User: The target is a helix-turn-helix transcriptional regulator from Bacteroidota, possibly a single domain of it: MSAQLGNLEETILLLILILKDDDAYGVSIADAYLEKMNKTISIPAVHTVLKRLEDKGLVKSVLGDASPVRGGKRKRIYTVSKLGLSALNESKESRMMLWNMVPATSILK
The starting binder is a 123-residue nanobody: QVQLQESGGGLVQAGSSLRLACAATGSTSGIVSIGWYRQAPGKQRGMVAIIGRGGATYYADSVKGRFTISRDNAKNTVYLQMNSLKPEDTATYYCHAESSEPRGRRGSFPDYWGQGTQVTVSS

Predicted complex (target, then binder):
Amino acid sequence: MSAQLGNLEETILLLILILKDDDAYGVSIADAYLEKMNKTISIPAVHTVLKRLEDKGLVKSVLGDASPVRGGKRKRIYTVSKLGLSALNESKESRMMLWNMVPATSILK
Amino acid sequence: QVQLQESGGGLVQAGSSLRLACAATGSTSGIVSIGWYRQAPGKQRGMVAIIGRGGATYYADSVKGRFTISRDNAKNTVYLQMNSLKPEDTATYYCHAESSEPRGRRGSFPDYWGQGTQVTVSS
């Protein structure tokens, strides 16, 4: 009965967790995506995924403090919910079960 | 504001079943998941089972195949059916609700907890 995460959904959940004490918002998530995945993602695409995750209850968000760098504008900061953590763990376990079935002779050295 | 009321705990012999219930009342529209956590003496509180608003369920490895979480939307009640109970299942079981609606100016997310119900499994 577990909901299956899309690849980009899983990646963005993980990036929110990797950011940890650094605020996770559209720009910082896009920057982390480039840094960690060596690929670009547009800020609108990040927000599309964040909306889907929020609708599924996998992330939560709040308005952060005003920032002089952003001209006093507040950013919406995301955290992974307990439901989101459970979904990530399920995805990881399912994937690892299949990897463990791969013959050693087929794995990159 | 959400209130959680647990019921169904007790003392049973190993191999028995119990059914816990968690009734949620109040402003429940923002609740995205309800679940059960347990804490044995000297241990940290740990997740047992969680059910999302959309019906997705997740379980701790130690209870998979023995415990089933379910929801009755008409009653705003979540159940934990606990079969094949073992002495190591002995703990205080807490209902937990997670809200996506921030509370206060800084938007801390309220977690709601029940008072706990004791489950004791004798060998």
Where does it sit?

Reply: CDR2 lies against the target's N-terminus and the helix carrying K82, L83, S86 and E90. CDR1 touches target G57 and L83, while CDR3 reaches target K82 and the strand from K60 to V62. Numbering is sequential along each chain, with no antibody scheme. Every structure and binding effect discussed here is a computational prediction, not a measurement.

User: The first candidate is R103H, in CDR3. Would you keep it or drop it?

Reply: Either way; predicted binding doesn't shift. Neither arginine nor histidine makes steady contact with the target, which probably explains the indifference. Binder T57 gains a hydrogen bond to the backbone of target M1, to no evident benefit. The starting design remains the baseline, the best design so far.

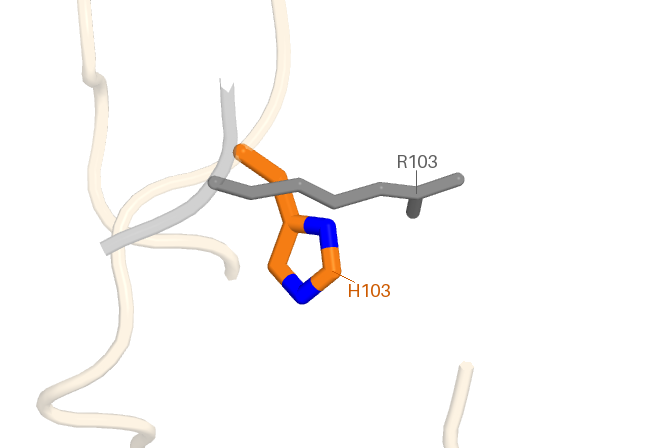
R103H, with the old side chain gray and the new one orange; target residues, blue in the close-ups, are too distant to appear here. Throughout, dashed lines are the polar contacts of just the one model drawn; the description keeps to bonds found in a majority of the models.

User: Assess whether Y58E, in CDR2, is likely to gain or lose affinity.

Reply: It is predicted to gain affinity. The tyrosine rests against target S2, L83, S86, A87 and E90. Glutamate still meets S2, L83 and S86 and adds a hydrogen bond to S86, although its charge lies near the similarly negative E90.

The pose also shifts. Binder G54 and T57 form backbone hydrogen bonds with target D55 and M1 respectively, and binder R53 meets D55, while binder S33 and P102 lose their packing against target L83 and V62. Removing the bulky ring may let CDR2 settle more favorably. Y58E joins the baseline.

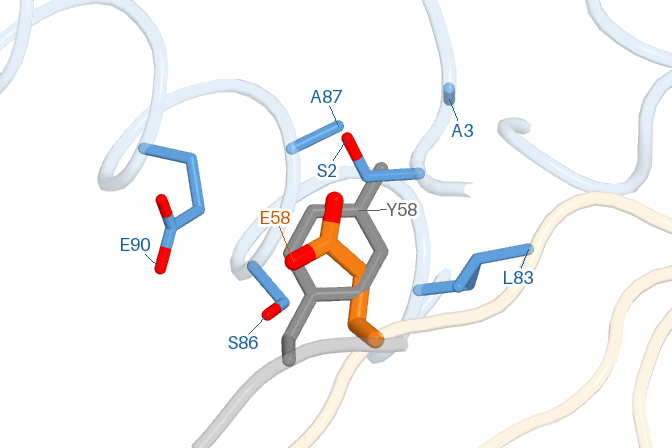
Y58E beside target S2, A3, L83, S86, A87 and E90.

User: Would P102R, in CDR3, bind any differently from that baseline?

Reply: Yes, more weakly, by prediction. Proline only grazes target L63 and R76, and arginine only grazes L63. Elsewhere, binder G104 loses its backbone hydrogen bond with target L63, and binder E98 its packing against target K60. Proline's rigid ring may hold the loop in a shape that serves its neighbors. P102 stays.

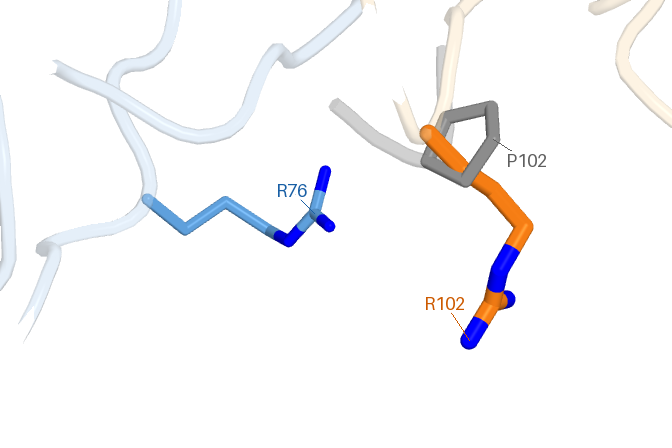
P102R with target R76.

User: Gain, loss or no change from G55I in CDR2 together with E98D in CDR3?

Reply: A large predicted loss. In the baseline, binder G55 has no steady target contact, while E98 lies against target K60, S81 and K82, with a salt bridge to K60 and a hydrogen bond to the K82 backbone. The candidate cannot be placed reliably on the target, so there are no new contacts to compare, and this pair alone cannot show which mutation is responsible. The baseline stands.

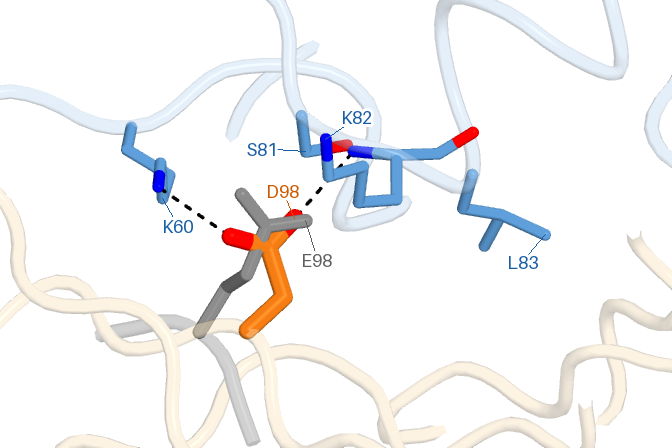
E98D, one of the pair, with target K60, S81, K82 and L83.

User: Would you keep or drop a candidate with E98F and S100K, both in CDR3?

Reply: Drop it; predicted binding suffers badly, and no trustworthy pose emerges. Phenylalanine cannot reproduce the salt bridge to target K60. Binder S100 hydrogen-bonds to target E54 and the S61 backbone, and lysine may be too long for that spot, even with a charge that complements E54. Either mutation, or both, could be responsible.

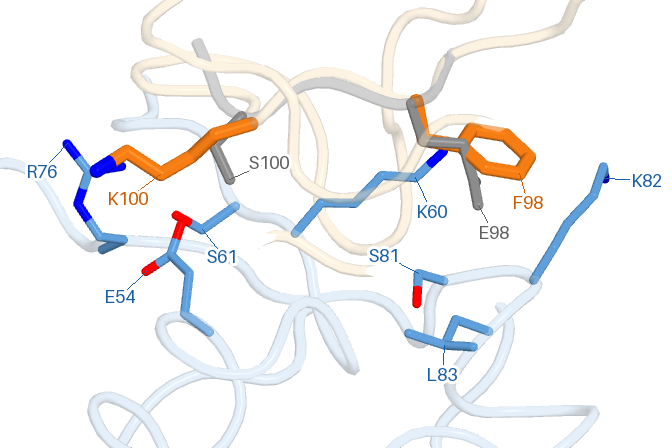
E98F and S100K laid onto the earlier design's pose, with target E54, K60, S61, R76, S81, K82 and L83.

User: Is S100A alone likely to gain or lose affinity?

Reply: It is predicted to lose a great deal. Alanine lacks the hydroxyl, gives up the hydrogen bonds to target E54 and S61, and leans on target K60 instead. Binder V32 also loses contact with target G57, as do binder Y37 and I50 with target K82. Such wide effects from one missing oxygen suggest that the serine anchors the loop. S100 stays.

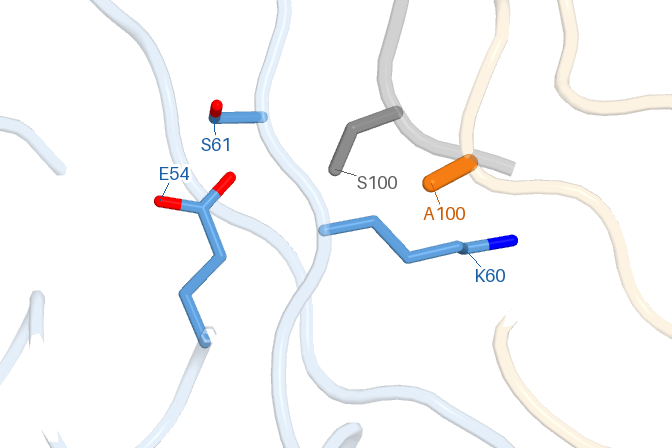
S100A with target E54, K60 and S61.

User: Would S100N with F109S, also in CDR3, change how the nanobody binds?

Reply: Yes, it is expected to bind more weakly. Asparagine preserves the hydrogen bonds to target E54 and the S61 backbone, though not the packing against S61. Binder F109 spreads over target K60, S61, V62, I77, Y78 and T79, whereas serine reaches only K60. Losing that aromatic cover is a plausible cause, but the two mutations are not separated. Neither is carried forward.

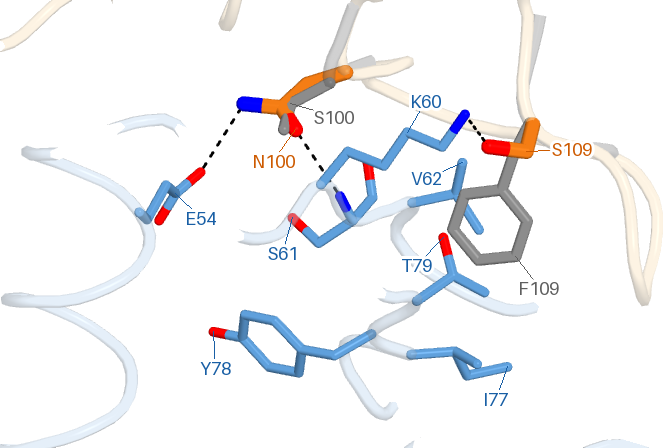
F109S and S100N with target E54, K60, S61, V62, I77, Y78 and T79.

User: Gain, loss or no change from E98D by itself?

Reply: A predicted gain. Aspartate keeps the salt bridge to target K60, the hydrogen bond to the K82 backbone and the packing against K60 and S81, though it no longer packs against K82. Binder S33 regains contact with target L83. The shorter acid may make the same polar links with a better fit.

E98D enters the baseline alongside Y58E. The earlier paired loss now points to G55I, alone or in combination, perhaps because that loop needs glycine's flexibility.

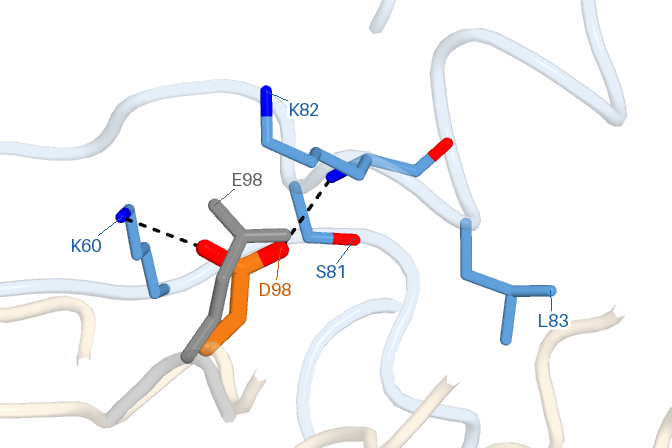
E98D with target K60, S81, K82 and L83.

User: On this baseline, would you keep or drop R103H?

Reply: Either way; computed binding stays about level. Arginine has no steady partner and histidine merely brushes target L63. A new hydrogen bond from binder E58 to the backbone of target A3 brings no clear advantage, so R103 remains.

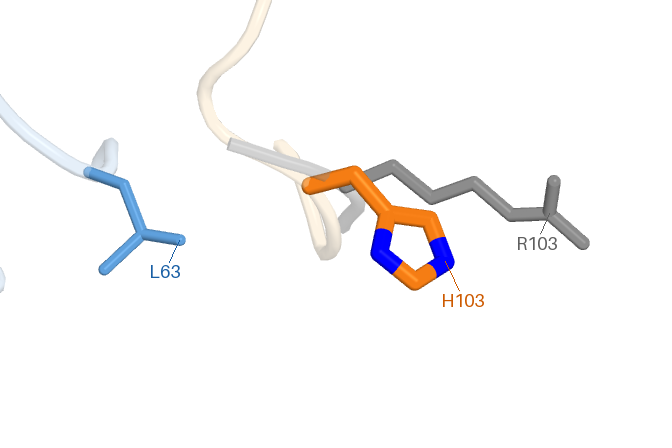
R103H with target L63.

User: Assess whether E58I is likely to gain or lose affinity.

Reply: Likely neither; predicted affinity holds. Glutamate touches target L83 and S86 and hydrogen-bonds to S86, but sits near the negative E90. Isoleucine gives up both the bond and the repulsion, and lies against target A3, L83, S86, A87 and E90. These changes may roughly cancel, and the position evidently does not require a charge. The baseline keeps E58.

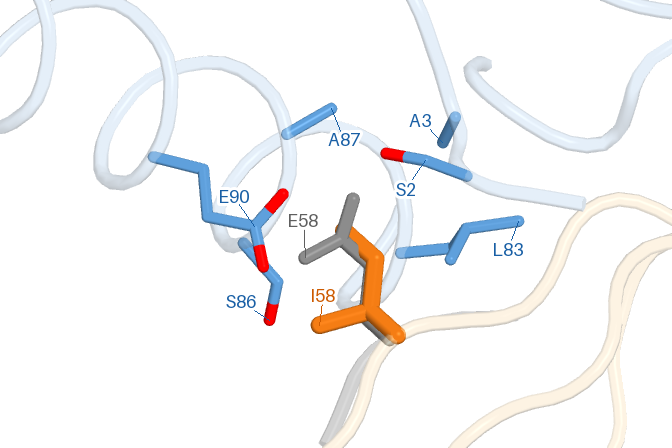
E58I with target S2, A3, L83, S86, A87 and E90.

User: Would V32L, in CDR1, bind any differently from the baseline?

Reply: Yes, far more weakly in the prediction. Valine sits against target G57, and with leucine the binder finds no dependable placement. Glycine has no side chain, so the valine is meeting the target's backbone, where there may be no room for an extra carbon. V32 stays.

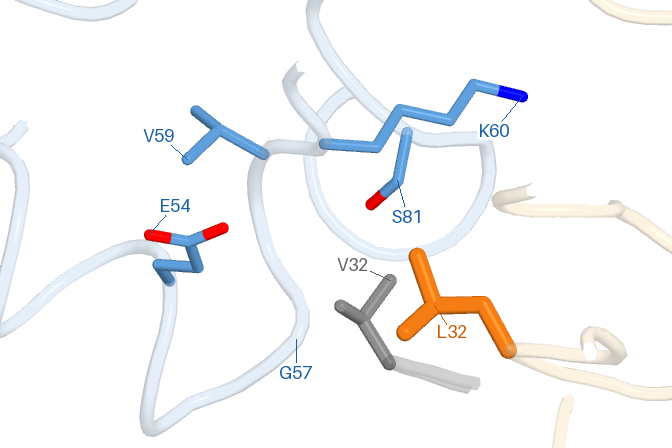
V32L with target E54, G57, V59, K60 and S81.

User: Gain, loss or no change from I51L, in CDR2?

Reply: No predicted change. Isoleucine only skims target L83, and leucine has no lasting contact. A conservative swap at the margin of the interface seems to matter little, and the baseline keeps I51.

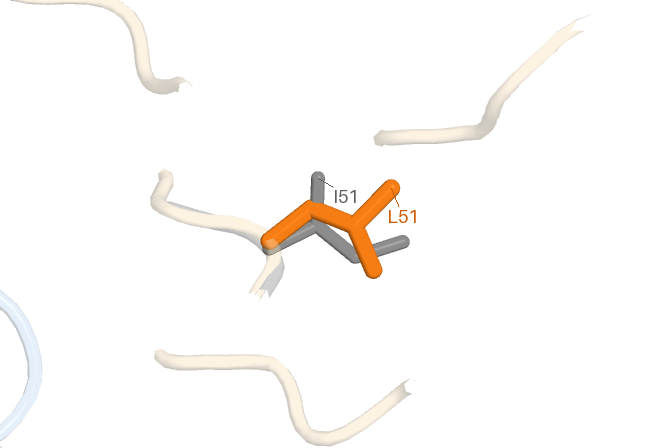
I51L, with no target residue near enough to be drawn.

User: Would you keep or drop S33V, in CDR1?

Reply: Drop it; modelled binding suffers greatly. Valine touches target L83 just as serine does, but other packing disappears: binder V32 against target G57, binder E58 against target L83, and binder D98 against target S81. A hydrophobic group beside a leucine looks attractive, yet this branched one may wedge the surfaces apart.

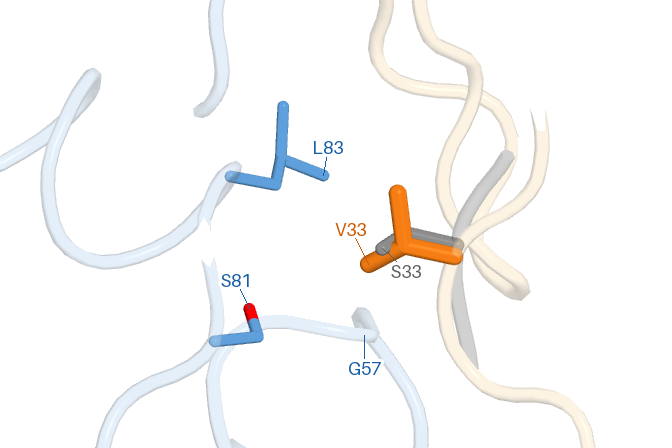
S33V with target G57, S81 and L83.

User: Is R53Y in CDR2, combined with F109L, likely to gain or lose affinity?

Reply: It is predicted to lose heavily. In the baseline, binder R53 rests against target D55, and F109 covers target K60 to V62 and I77 to T79. The candidate has no reliable pose, so its contacts cannot explain the result. Leucine may cover those strands less well than a flat ring, but the tyrosine could also be at fault. Neither is adopted.

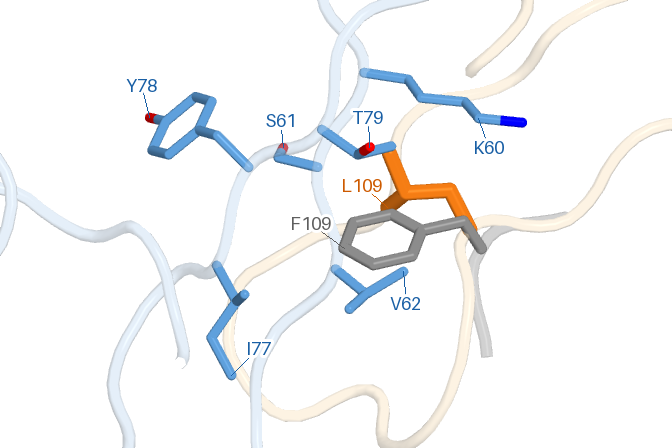
F109L laid onto the earlier design's pose, with target K60, S61, V62, I77, Y78 and T79.

User: Would R106L, in CDR3, leave binding any different?

Reply: No, essentially no different, as computed. Arginine lies against target D65 and forms a salt bridge with it, while leucine has no steady contact. Salt bridges between loops often contribute little because water competes for both charges, which may apply here. R106 remains.

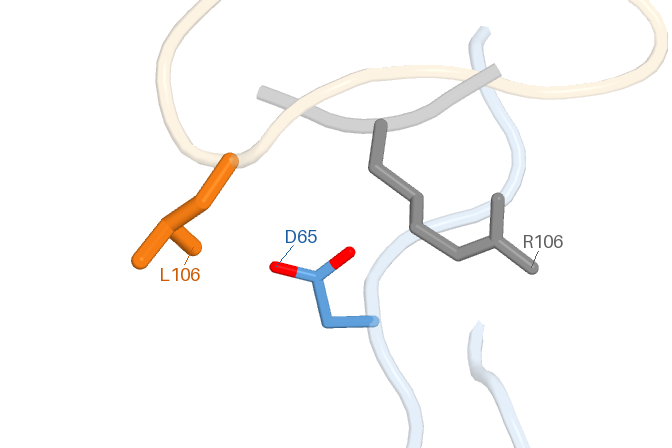
R106L with target D65, the old binder laid onto the new pose.

User: Gain, loss or no change from S108K, in the same loop?

Reply: No change is predicted. Serine and lysine both make only glancing contact with target V62, so the added length and charge appear to find neither a partner nor an obstacle. The baseline keeps S108.

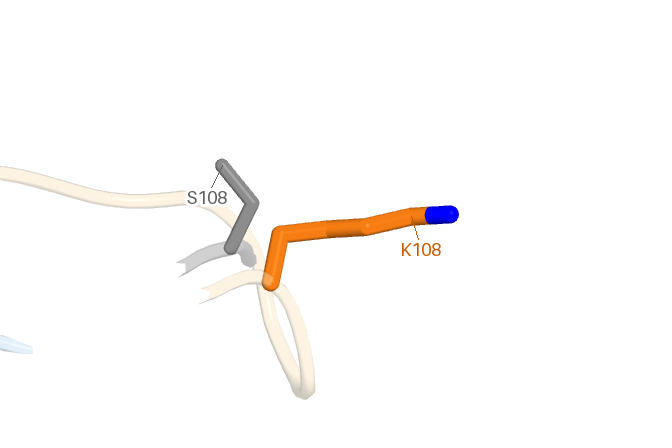
S108K, with no target residue close enough to be shown.

User: Would you keep or drop R53S in CDR2 together with S99I in CDR3?

Reply: Keep it; predicted binding improves. Where arginine leans on target D55, serine hydrogen-bonds to that residue's backbone. Binder position 99 hardly reaches target K60 as either serine or isoleucine, and binder E58 gains a hydrogen bond to the backbone of target A3. The bond to D55 is a tempting explanation, but isoleucine could also help shape CDR3, so neither mutation earns the credit alone. Both join the baseline.

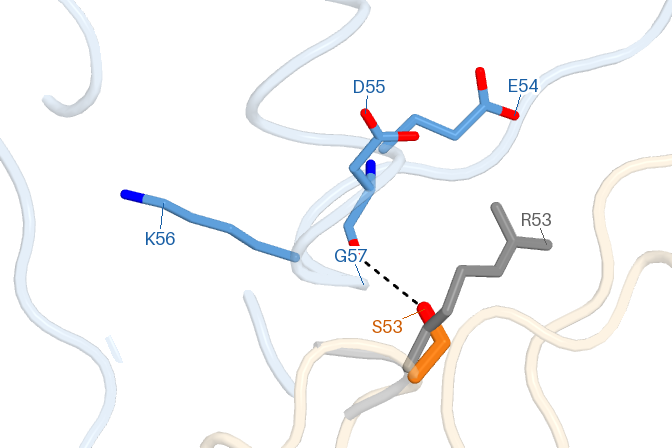
R53S with target E54, D55, K56 and G57.

User: Assess whether S33A is likely to gain or lose affinity.

Reply: It is expected to lose affinity. Serine sits against target L83, whereas alanine only brushes L83 and G57. Farther off, binder G104 loses its backbone hydrogen bond with target L63, and binder R106 loses the contact it makes with target D23 in this baseline. Since valine also fares poorly, serine's particular size or polarity seems to matter. S33 stays.

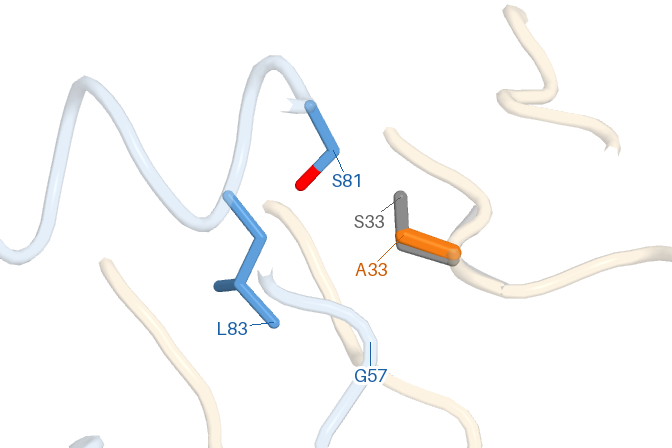
S33A with target G57, S81 and L83.

User: Would E58I make any difference on the current baseline?

Reply: No, predicted binding is essentially the same. Glutamate here hydrogen-bonds to the backbone of target A3 and touches L83 and S86. Isoleucine trades that bond for broader contact with target A3, L83, S86, A87 and E90, and removes a negative charge near E90. The exchange again looks even, so E58 remains.

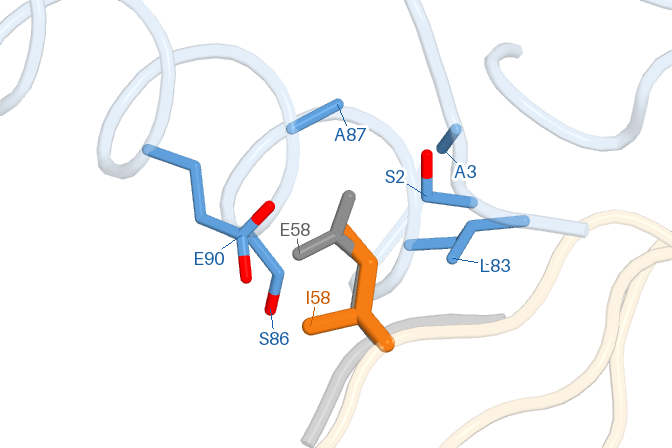
E58I beside target S2, A3, L83, S86, A87 and E90.

User: Which design comes out best overall?

Reply: The one carrying R53S, Y58E, E98D and S99I. It is predicted to bind far better than the starting nanobody, and its interface is modelled with confidence.

Its sequence is: QVQLQESGGGLVQAGSSLRLACAATGSTSGIVSIGWYRQAPGKQRGMVAIIGSGGATEYADSVKGRFTISRDNAKNTVYLQMNSLKPEDTATYYCHADISEPRGRRGSFPDYWGQGTQVTVSS

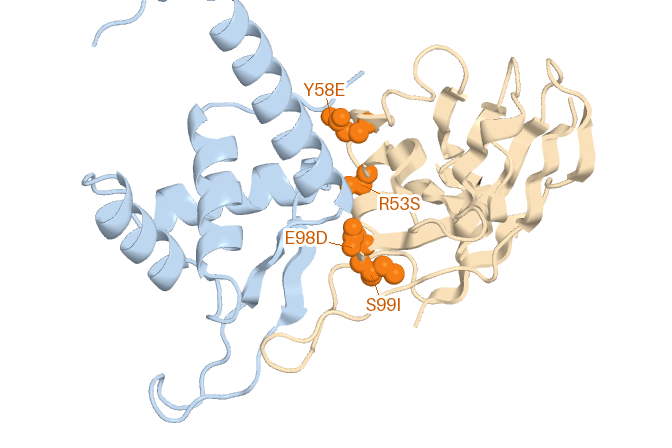
The whole final complex, with the target pale blue, the binder pale orange and the side chains that differ from the start as orange spheres.

User: What does this target want from a binder?

Reply: In CDR3, the predictions favor a short acid at 98 to pair with target K60 and the K82 backbone, and serine at 100 to hydrogen-bond with target E54 and S61. Proline at 102 appears to support the loop beside target L63. Phenylalanine at 109 covers the target's strands and looks worth keeping, although its replacements come only in paired mutations.

In CDR1, they favor a close fit: valine at 32 against target G57, and serine at 33 against target L83. In CDR2, glutamate at 58 does better than tyrosine against the target's helix, and isoleucine serves about as well as glutamate. Serine at 53, bonded to the backbone of target D55, is favored together with isoleucine at 99.

Binder positions 51, 103, 106 and 108 tolerate the mutations tried, without predicted benefit. The changes to avoid are added bulk at 32 or 33, alanine at 33 or 100, arginine at 102, the pairing of E98F with S100K, and probably isoleucine in place of G55.